A phenylalanine on a strand of the target, the KR domain protein from Leptospira interrogans, sits against three side chains of a binder helix. Nearby, the first strand of this 66-residue minibinder pairs with another target strand.

Target sequence: MKDKVAIVTGGSTGIGKAVVKEFVSKGVKVVFCGRRLEEGKKLESEIRAEGGDVYFVVCDVTSGEQVKKVVDAALEKFGRLDFGINNAGIMGLNHLLHEYPEDVWDKVVNVNLKGTWLSMKYQIPEMIKMGGGVVVNVSSISGINGVVGINPYAAAKHGVVGLTKSAALEYAKKIFESMQFVRER

Starting binder: MKSLEELLKLLKKESKKSSNYEVLVLQVGEKTPKSEYQLKPSADDKKQLELLVEFIFAAYEESKKN

Co-folded model of the target and the binder:
Amino acid sequence: MKDKVAIVTGGSTGIGKAVVKEFVSKGVKVVFCGRRLEEGKKLESEIRAEGGDVYFVVCDVTSGEQVKKVVDAALEKFGRLDFGINNAGIMGLNHLLHEYPEDVWDKVVNVNLKGTWLSMKYQIPEMIKMGGGVVVNVSSISGINGVVGINPYAAAKHGVVGLTKSAALEYAKKIFESMQFVRER
Amino acid sequence: MKSLEELLKLLKKESKKSSNYEVLVLQVGEKTPKSEYQLKPSADDKKQLELLVEFIFAAYEESKKN
Repeated sequence: MKDKVAIVTGGSTGIGKAVVKEFVSKGVKVVFCGRRLEEGKKLESEIRAEGGDVYFVVCDVTSGEQVKKVVDAALEKFGRLDFGINNAGIMGLNHLLHEYPEDVWDKVVNVNLKGTWLSMKYQIPEMIKMGGGVVVNVSSISGINGVVGINPYAAAKHGVVGLTKSAALEYAKKIFESMQFVRER
Repeated sequence: MKSLEELLKLLKKESKKSSNYEVLVLQVGEKTPKSEYQLKPSADDKKQLELLVEFIFAAYEESKKN
């Protein structure tokens, strides 16, 4: 996969960071983003010092303009887009459903669900231009089960599953020759 | 390179460990007729992470084929 290009949202922490490092180890060029400049620049410098080809962009994934800038950076710095790893997310607070603060509820849904949609919105057209690509959406056990105290997070992560399934149907028809993938049962 | 089906079997075997993640892989390409995969990797399990990345690369290669 040398010289292929990935975007990783929330690439400074958790599974996103681990994916960034593994992609770089395989010769993939990575644009990664997050909210915190100092953390992102620190990781960028560390990976570059090891010979990795990376670029950090500050991004609030709830902003379509900022998400577009991340995609534009991949095209400008590395000339293509092959992988989109959508890992940015927040857990929010822990409250019973009727006690959950509305402003935090909105923020959790916007980051986890709208942010994933915006990332796909700008990534997928570029992948179509390249004749294919892979989008990876990071959900949670809360995306397939109910969980006490984190209802907006669970709702958003369930929404990510539905969004991914809808996108799969939409893009299967636009660029095909006949191939079939094994479906998870 | 292992097939997508072989990699799914290996990932399911490794996912018996507890994990906080559910990962959905969408192939954007010419042939993804039922094209999401639900995977349960762990960021702290190097073997699971390596299998996930290998799966992503195999899915990418298939997204490029006719």

All structures and binding changes here are computational predictions, not observations. Each trial alters the best design so far, called the parent sequence.

## Trial 1

What affinity change is expected for L24Q+G29N?

Result: None to speak of, so the parent sequence stays. Like leucine, binder Gln24 pairs with the backbone of target Asn137 and rests against Val161 and Thr164. Binder loop residue 29 only grazes the target either way.

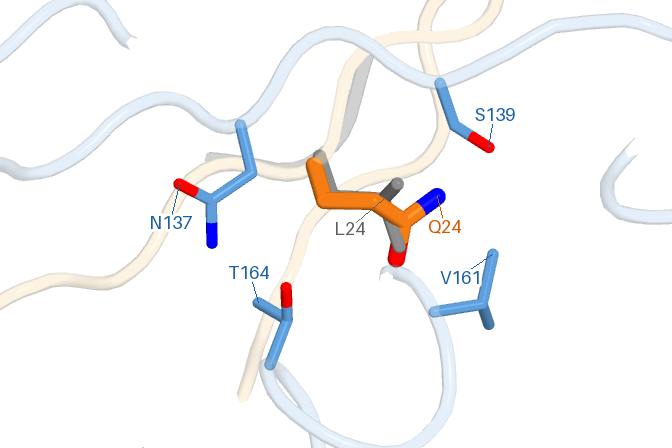
L24Q, old side chain gray and new orange, with target Asn137, Ser139, Val161 and Thr164 in blue. These views use one predicted model apiece and draw its polar contacts as dashes; the discussion ignores those that don't recur across predictions.

## Trial 2

What is the predicted impact of K31L on binding strength?

Result: Binding strength decreases. Binder loop residue Lys31 lies against target Met179. Leucine might seem a suitable neighbour for methionine, but the variant cannot be placed reliably, leaving the loss unexplained.

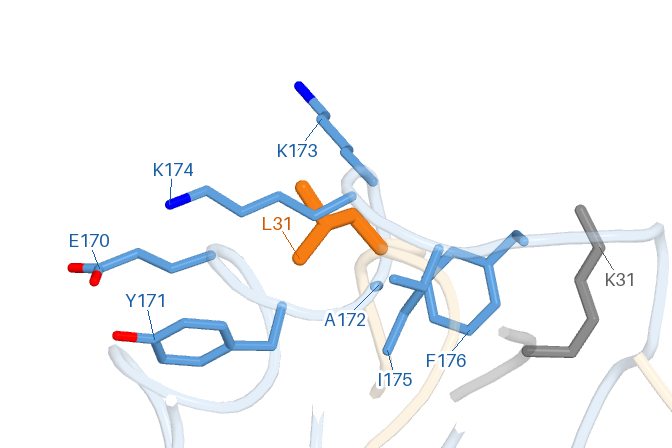
K31L, overlaid on the parent pose, near target Glu170 through Phe176.

## Trial 3

Is L26P+Q27E predicted to make the binder less effective?

Result: Yes, less effective. In the binder's first strand, Gln27 makes little contact, while Leu26 hydrogen-bonds to the backbone of target Val135. The variant's position is uncertain, but proline lacks a backbone NH and plausibly disrupts strand pairing.

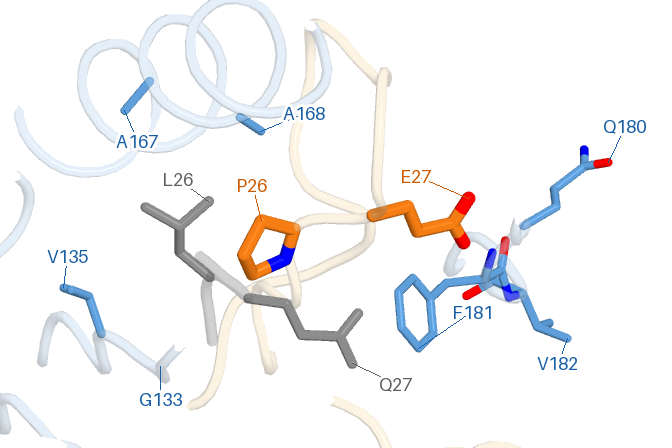
L26P+Q27E, overlaid on the parent pose, near target Gly133, Val135, Ala167 and Ala168.

## Trial 4

How is affinity expected to change with Y21A+K31I?

Result: It falls. Binder strand residue Tyr21 touches target Ile15 and Val138 and hydrogen-bonds to the Ile15 backbone. Alanine probably cannot reach them, though with two substitutions and no dependable structure the cause stays open.

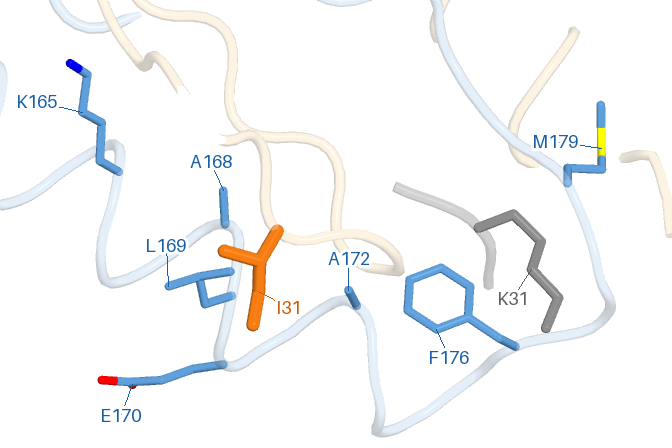
K31I, overlaid on the parent pose, near target Ala172, Phe176 and Met179.

## Trial 5

What does L26R+K31I do to computed binding strength?

Result: It lowers it. Binder Leu26 nestles among target Val135, Ala167 and Ala168, a nonpolar patch unlikely to welcome arginine's charge. No trustworthy pose emerges, and replacing binder Lys31 may also contribute.

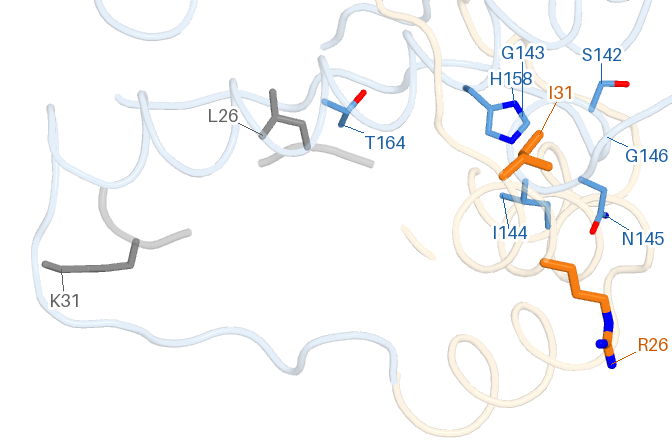
L26R+K31I, overlaid on the parent pose, with target Ile144, His158 and Thr164.

## Trial 6

Is K64E expected to weaken binding?

Result: Yes. Lys64, on the binder's second helix, sits near the like charge of target Arg80, so glutamate looks attractive. Yet the lysine also hydrogen-bonds to the backbone of target Met130 and touches Gly132. Those contacts may matter more, although the variant has no reliable pose to check.

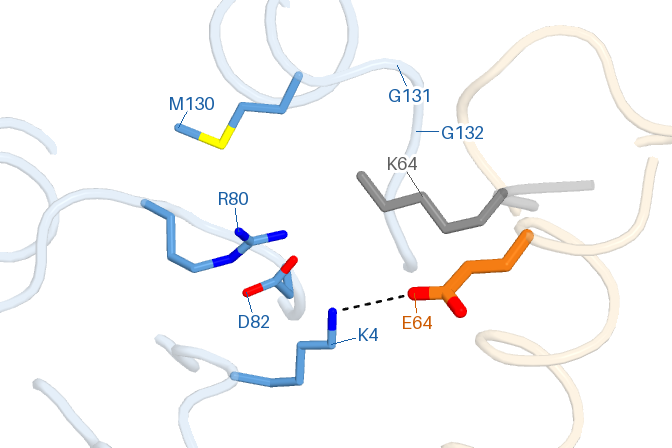
K64E with target Arg80, Asp82, Met130 and Gly132.

## Trial 7

What affinity change is expected for V28I+Y60M?

Result: A large decrease. Binder strand residue Val28 fits against target Ile124, Met127 and Gly133. Binder helix residue Tyr60 lies on target Phe83 and hydrogen-bonds to Asp82. Isoleucine may crowd the first site and methionine lacks tyrosine's hydroxyl, but the variant cannot be placed and neither substitution is tested alone.

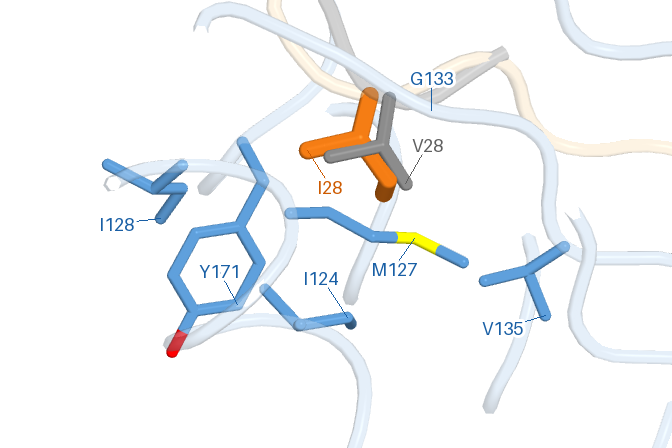
V28I with target Ile124, Met127 and Gly133.

## Trial 8

How does E30Y+Q38D affect predicted binding strength?

Result: It decreases. Binder loop residue Glu30 leans on target Ile175, while Gln38, in the binder's second strand, has no lasting contact. With the variant's pose unsettled, the contacts offer no explanation.

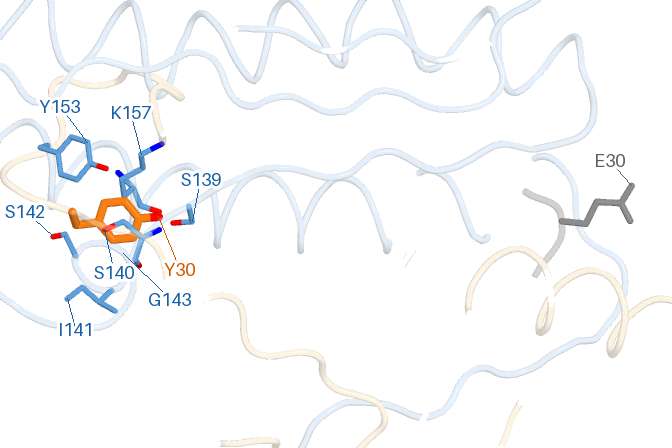
E30Y, overlaid on the parent pose, with target Ile141, Tyr153 and Lys157.

## Trial 9

Is E30P+L49F predicted to make the binder less effective?

Result: No, more effective, and both substitutions are kept. On the binder's second helix, Leu49 reaches only target Ala18, whereas Phe49 also covers target Val19 and Glu22. Binder Pro30 merely brushes target Gly131. The pose shifts, and binder Tyr21 loses its hydrogen bond to target Ile15. The broad ring may drive the gain, but proline could also help by stiffening the loop.

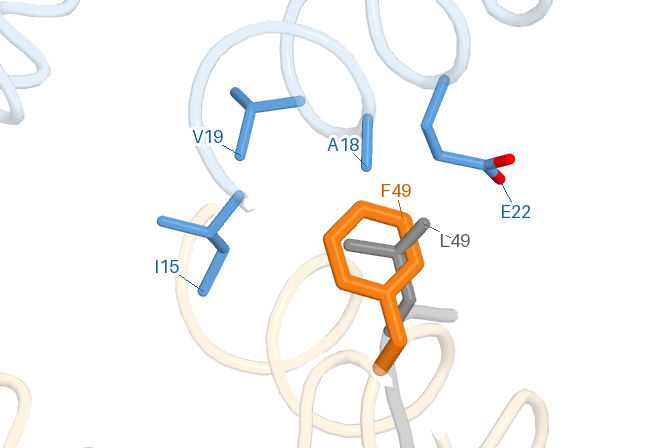
L49F with target Ile15, Ala18, Val19 and Glu22.

## Trial 10

What happens to expected affinity with L26M+E61L?

Result: It drops. Binder Met26 keeps leucine's contacts and adds target Met120, Ile124 and Thr164. Binder helix residue 61 touches target Met1 before and after. The extra contacts do not explain a loss; methionine's flexibility or the removed charge might.

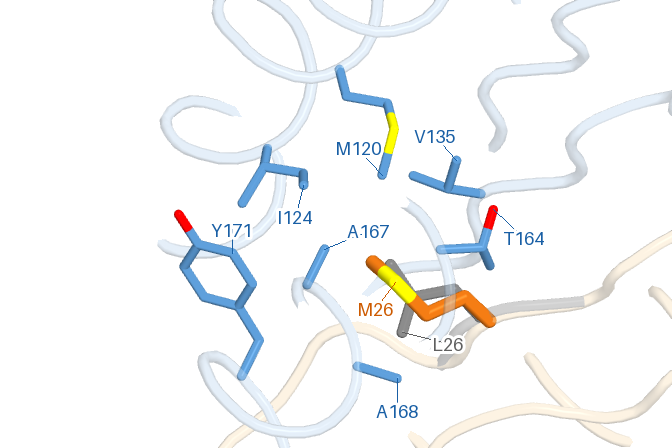
L26M with target Met120, Ile124, Val135 and Thr164.

## Trial 11

What is the predicted impact of E36Y on binding strength?

Result: Binding strength increases, and Tyr36 joins the parent sequence. From the binder's second strand, Glu36 only skims target Thr164, Lys165 and Ala168. Tyrosine settles against all three, suggesting that this helix face suits a broad ring. The pose also shifts, bringing binder Val28 and Pro30 against target Phe176.

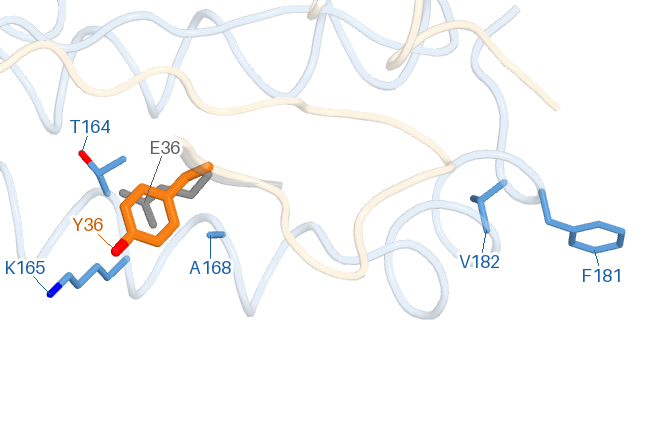
E36Y with target Thr164, Lys165 and Ala168.

## Trial 12

Is Q27I expected to weaken binding?

Result: No, predicted binding improves, and Ile27 is kept. Either side chain scarcely meets target Gly133, so the benefit may be indirect: isoleucine's branched shape favors strands. Binder Leu24 gains contact with target Ser139, and binder Ser63 with target Gly132, while binder Val25 leaves target Val136.

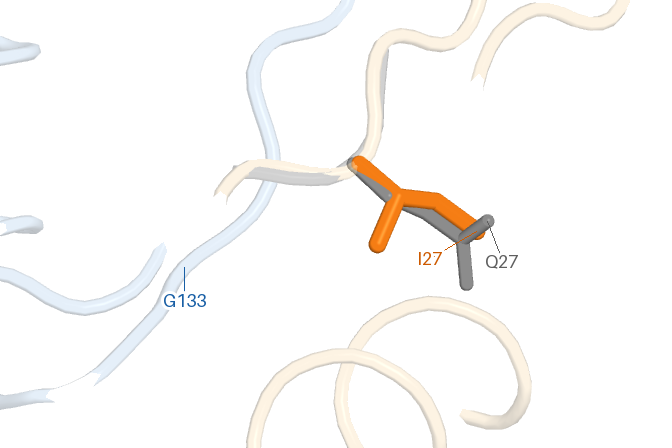
Q27I with target Gly133.

## Trial 13

What affinity change is expected for L26V+I27F?

Result: A large decrease. Binder Val26 keeps the backbone bond to target Val135, but its side chain leaves target Val135 and Ala167, touching Thr164 and Ala168. Binder Phe27 makes only glancing contact. Valine may be too short, though the phenylalanine could share the blame.

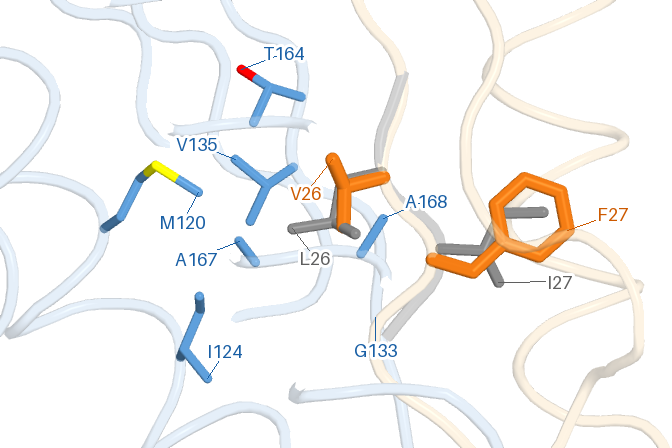
L26V+I27F with target Gly133, Val135, Thr164 and Ala168.

## Trial 14

What does V23A do to computed binding strength?

Result: It lowers it. Binder residue 23 hardly reaches target Val136 and Asn137 in either form, so direct contacts do not explain this. Alanine may support the first strand less well than valine.

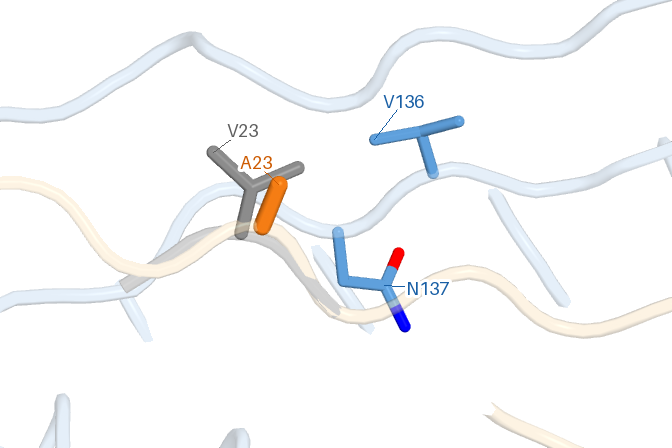
V23A with target Val136 and Asn137.

## Trial 15

Is E50P+Y60F predicted to make the binder less effective?

Result: Yes, far less effective. Binder Phe60 retains the ring's packing but loses tyrosine's hydrogen bonds to target Arg80 and Asp82. Binder Pro50 presses on target Glu22, while binder Phe49 loses target Val19 and Glu22. Both the missing hydroxyl and a proline within the helix are plausible causes.

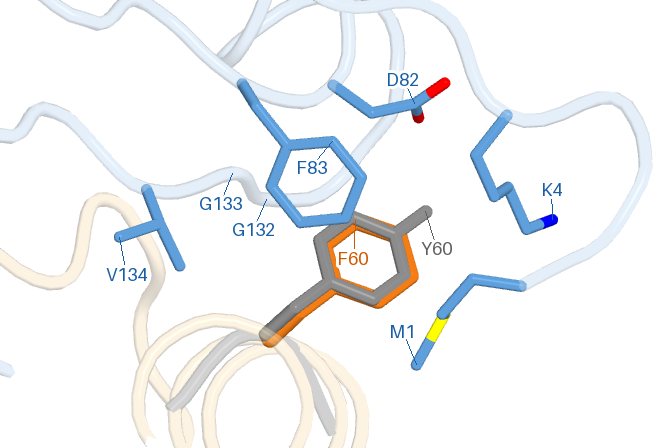
Y60F with target Met1, Lys4, Asp82 and Phe83.

## Trial 16

How is affinity expected to change with S19A?

Result: Hardly at all, and the parent sequence stays. This binder loop position has no steady target contact with either side chain. Neighbouring Asn20 loses its backbone bond to target Ile141 at no apparent cost.

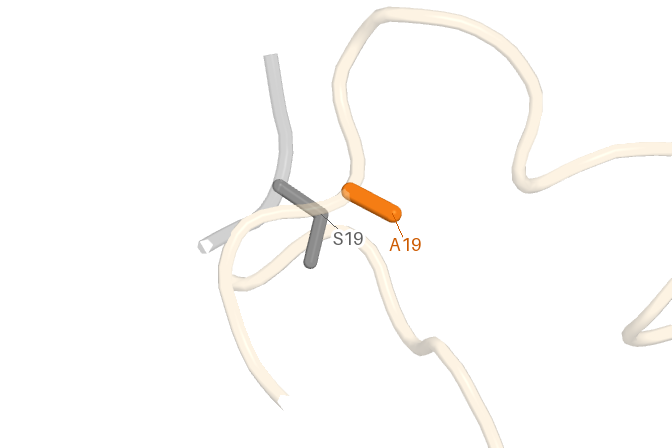
S19A, with no target residue close enough to draw.

## Trial 17

How does G29I affect predicted binding strength?

Result: It decreases. Binder Gly29 just grazes target Tyr171, whereas isoleucine bonds to that residue's backbone and meets target Ile128, Lys173 and Phe176. Binder Leu24 loses target Ser139, however, and the new contacts may come at the price of a strained loop.

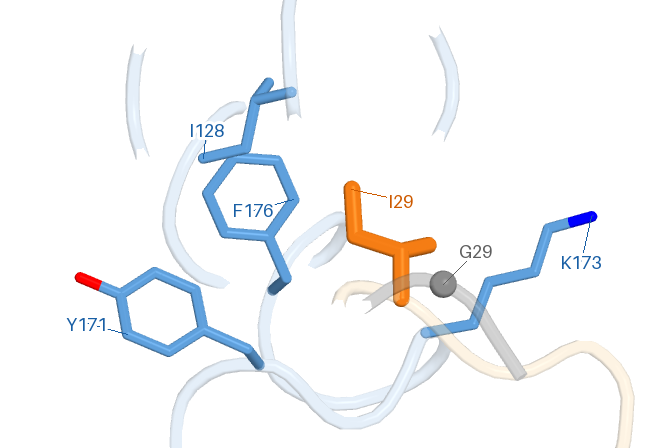
G29I with target Ile128, Tyr171, Lys173 and Phe176.

## Trial 18

Is L24Q+P41F expected to weaken binding?

Result: No, predicted binding improves, and both are kept. Binder Gln24 packs less widely than leucine but preserves strand pairing and hydrogen-bonds to target Ser139. In the binder's second strand, Phe41 reaches target Ile15, where proline had no steady contact. The neutral outcome of L24Q+G29N hints that Phe41 matters, but neither substitution is isolated.

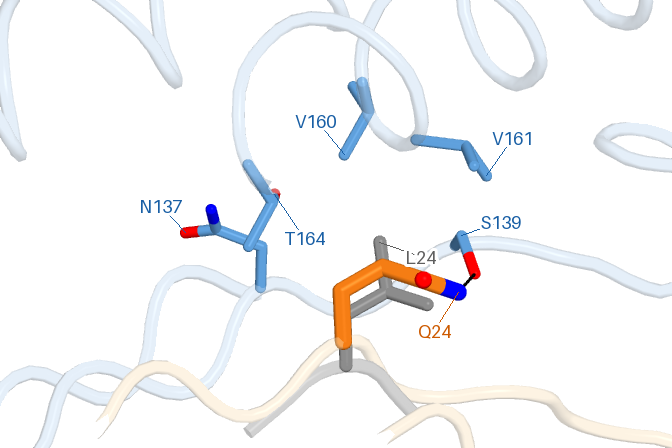
L24Q with target Asn137, Ser139, Val161 and Thr164.

## What does this target want from a binder?

The best design carries L24Q+Q27I+E30P+E36Y+P41F+L49F and is predicted, with a confidently modelled interface, to bind far better than the start.

Final binder: MKSLEELLKLLKKESKKSSNYEVQVLIVGPKTPKSYYQLKFSADDKKQFELLVEFIFAAYEESKKN

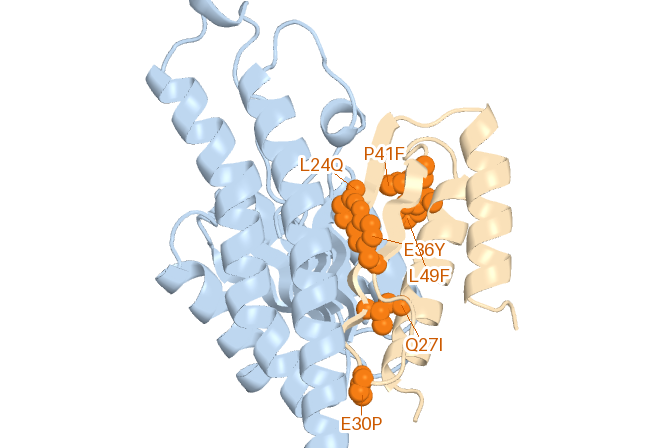
The final complex, target pale blue and binder pale orange, with side chains changed from the start as orange spheres.

The predictions favor a binder strand whose positions 22, 24, 26 and 28 pair with the backbone of target Ser139, Asn137, Val135 and Gly133. Along that binder strand, branched side chains suit 23 and 27, and 24 accepts leucine or glutamine. Leu26 and Val28 are best retained, although their replacements come only in paired substitutions.

Around the strand, the predictions favor aromatic rings: binder Tyr36 on target Thr164 and Lys165 and, less certainly, binder Phe41 on target Ile15 and binder Phe49 on target Ala18, Val19 and Glu22. Binder Ile56, Phe57 and Tyr60 cover target Phe83, with the tyrosine also bonding to target Arg80 and Asp82.

In the binder, they disfavor leucine at 31, glutamate at 64, isoleucine at 29 and, probably, proline at 26 or 50 or loss of the Tyr60 hydroxyl. More contacts alone do not ensure stronger predicted binding.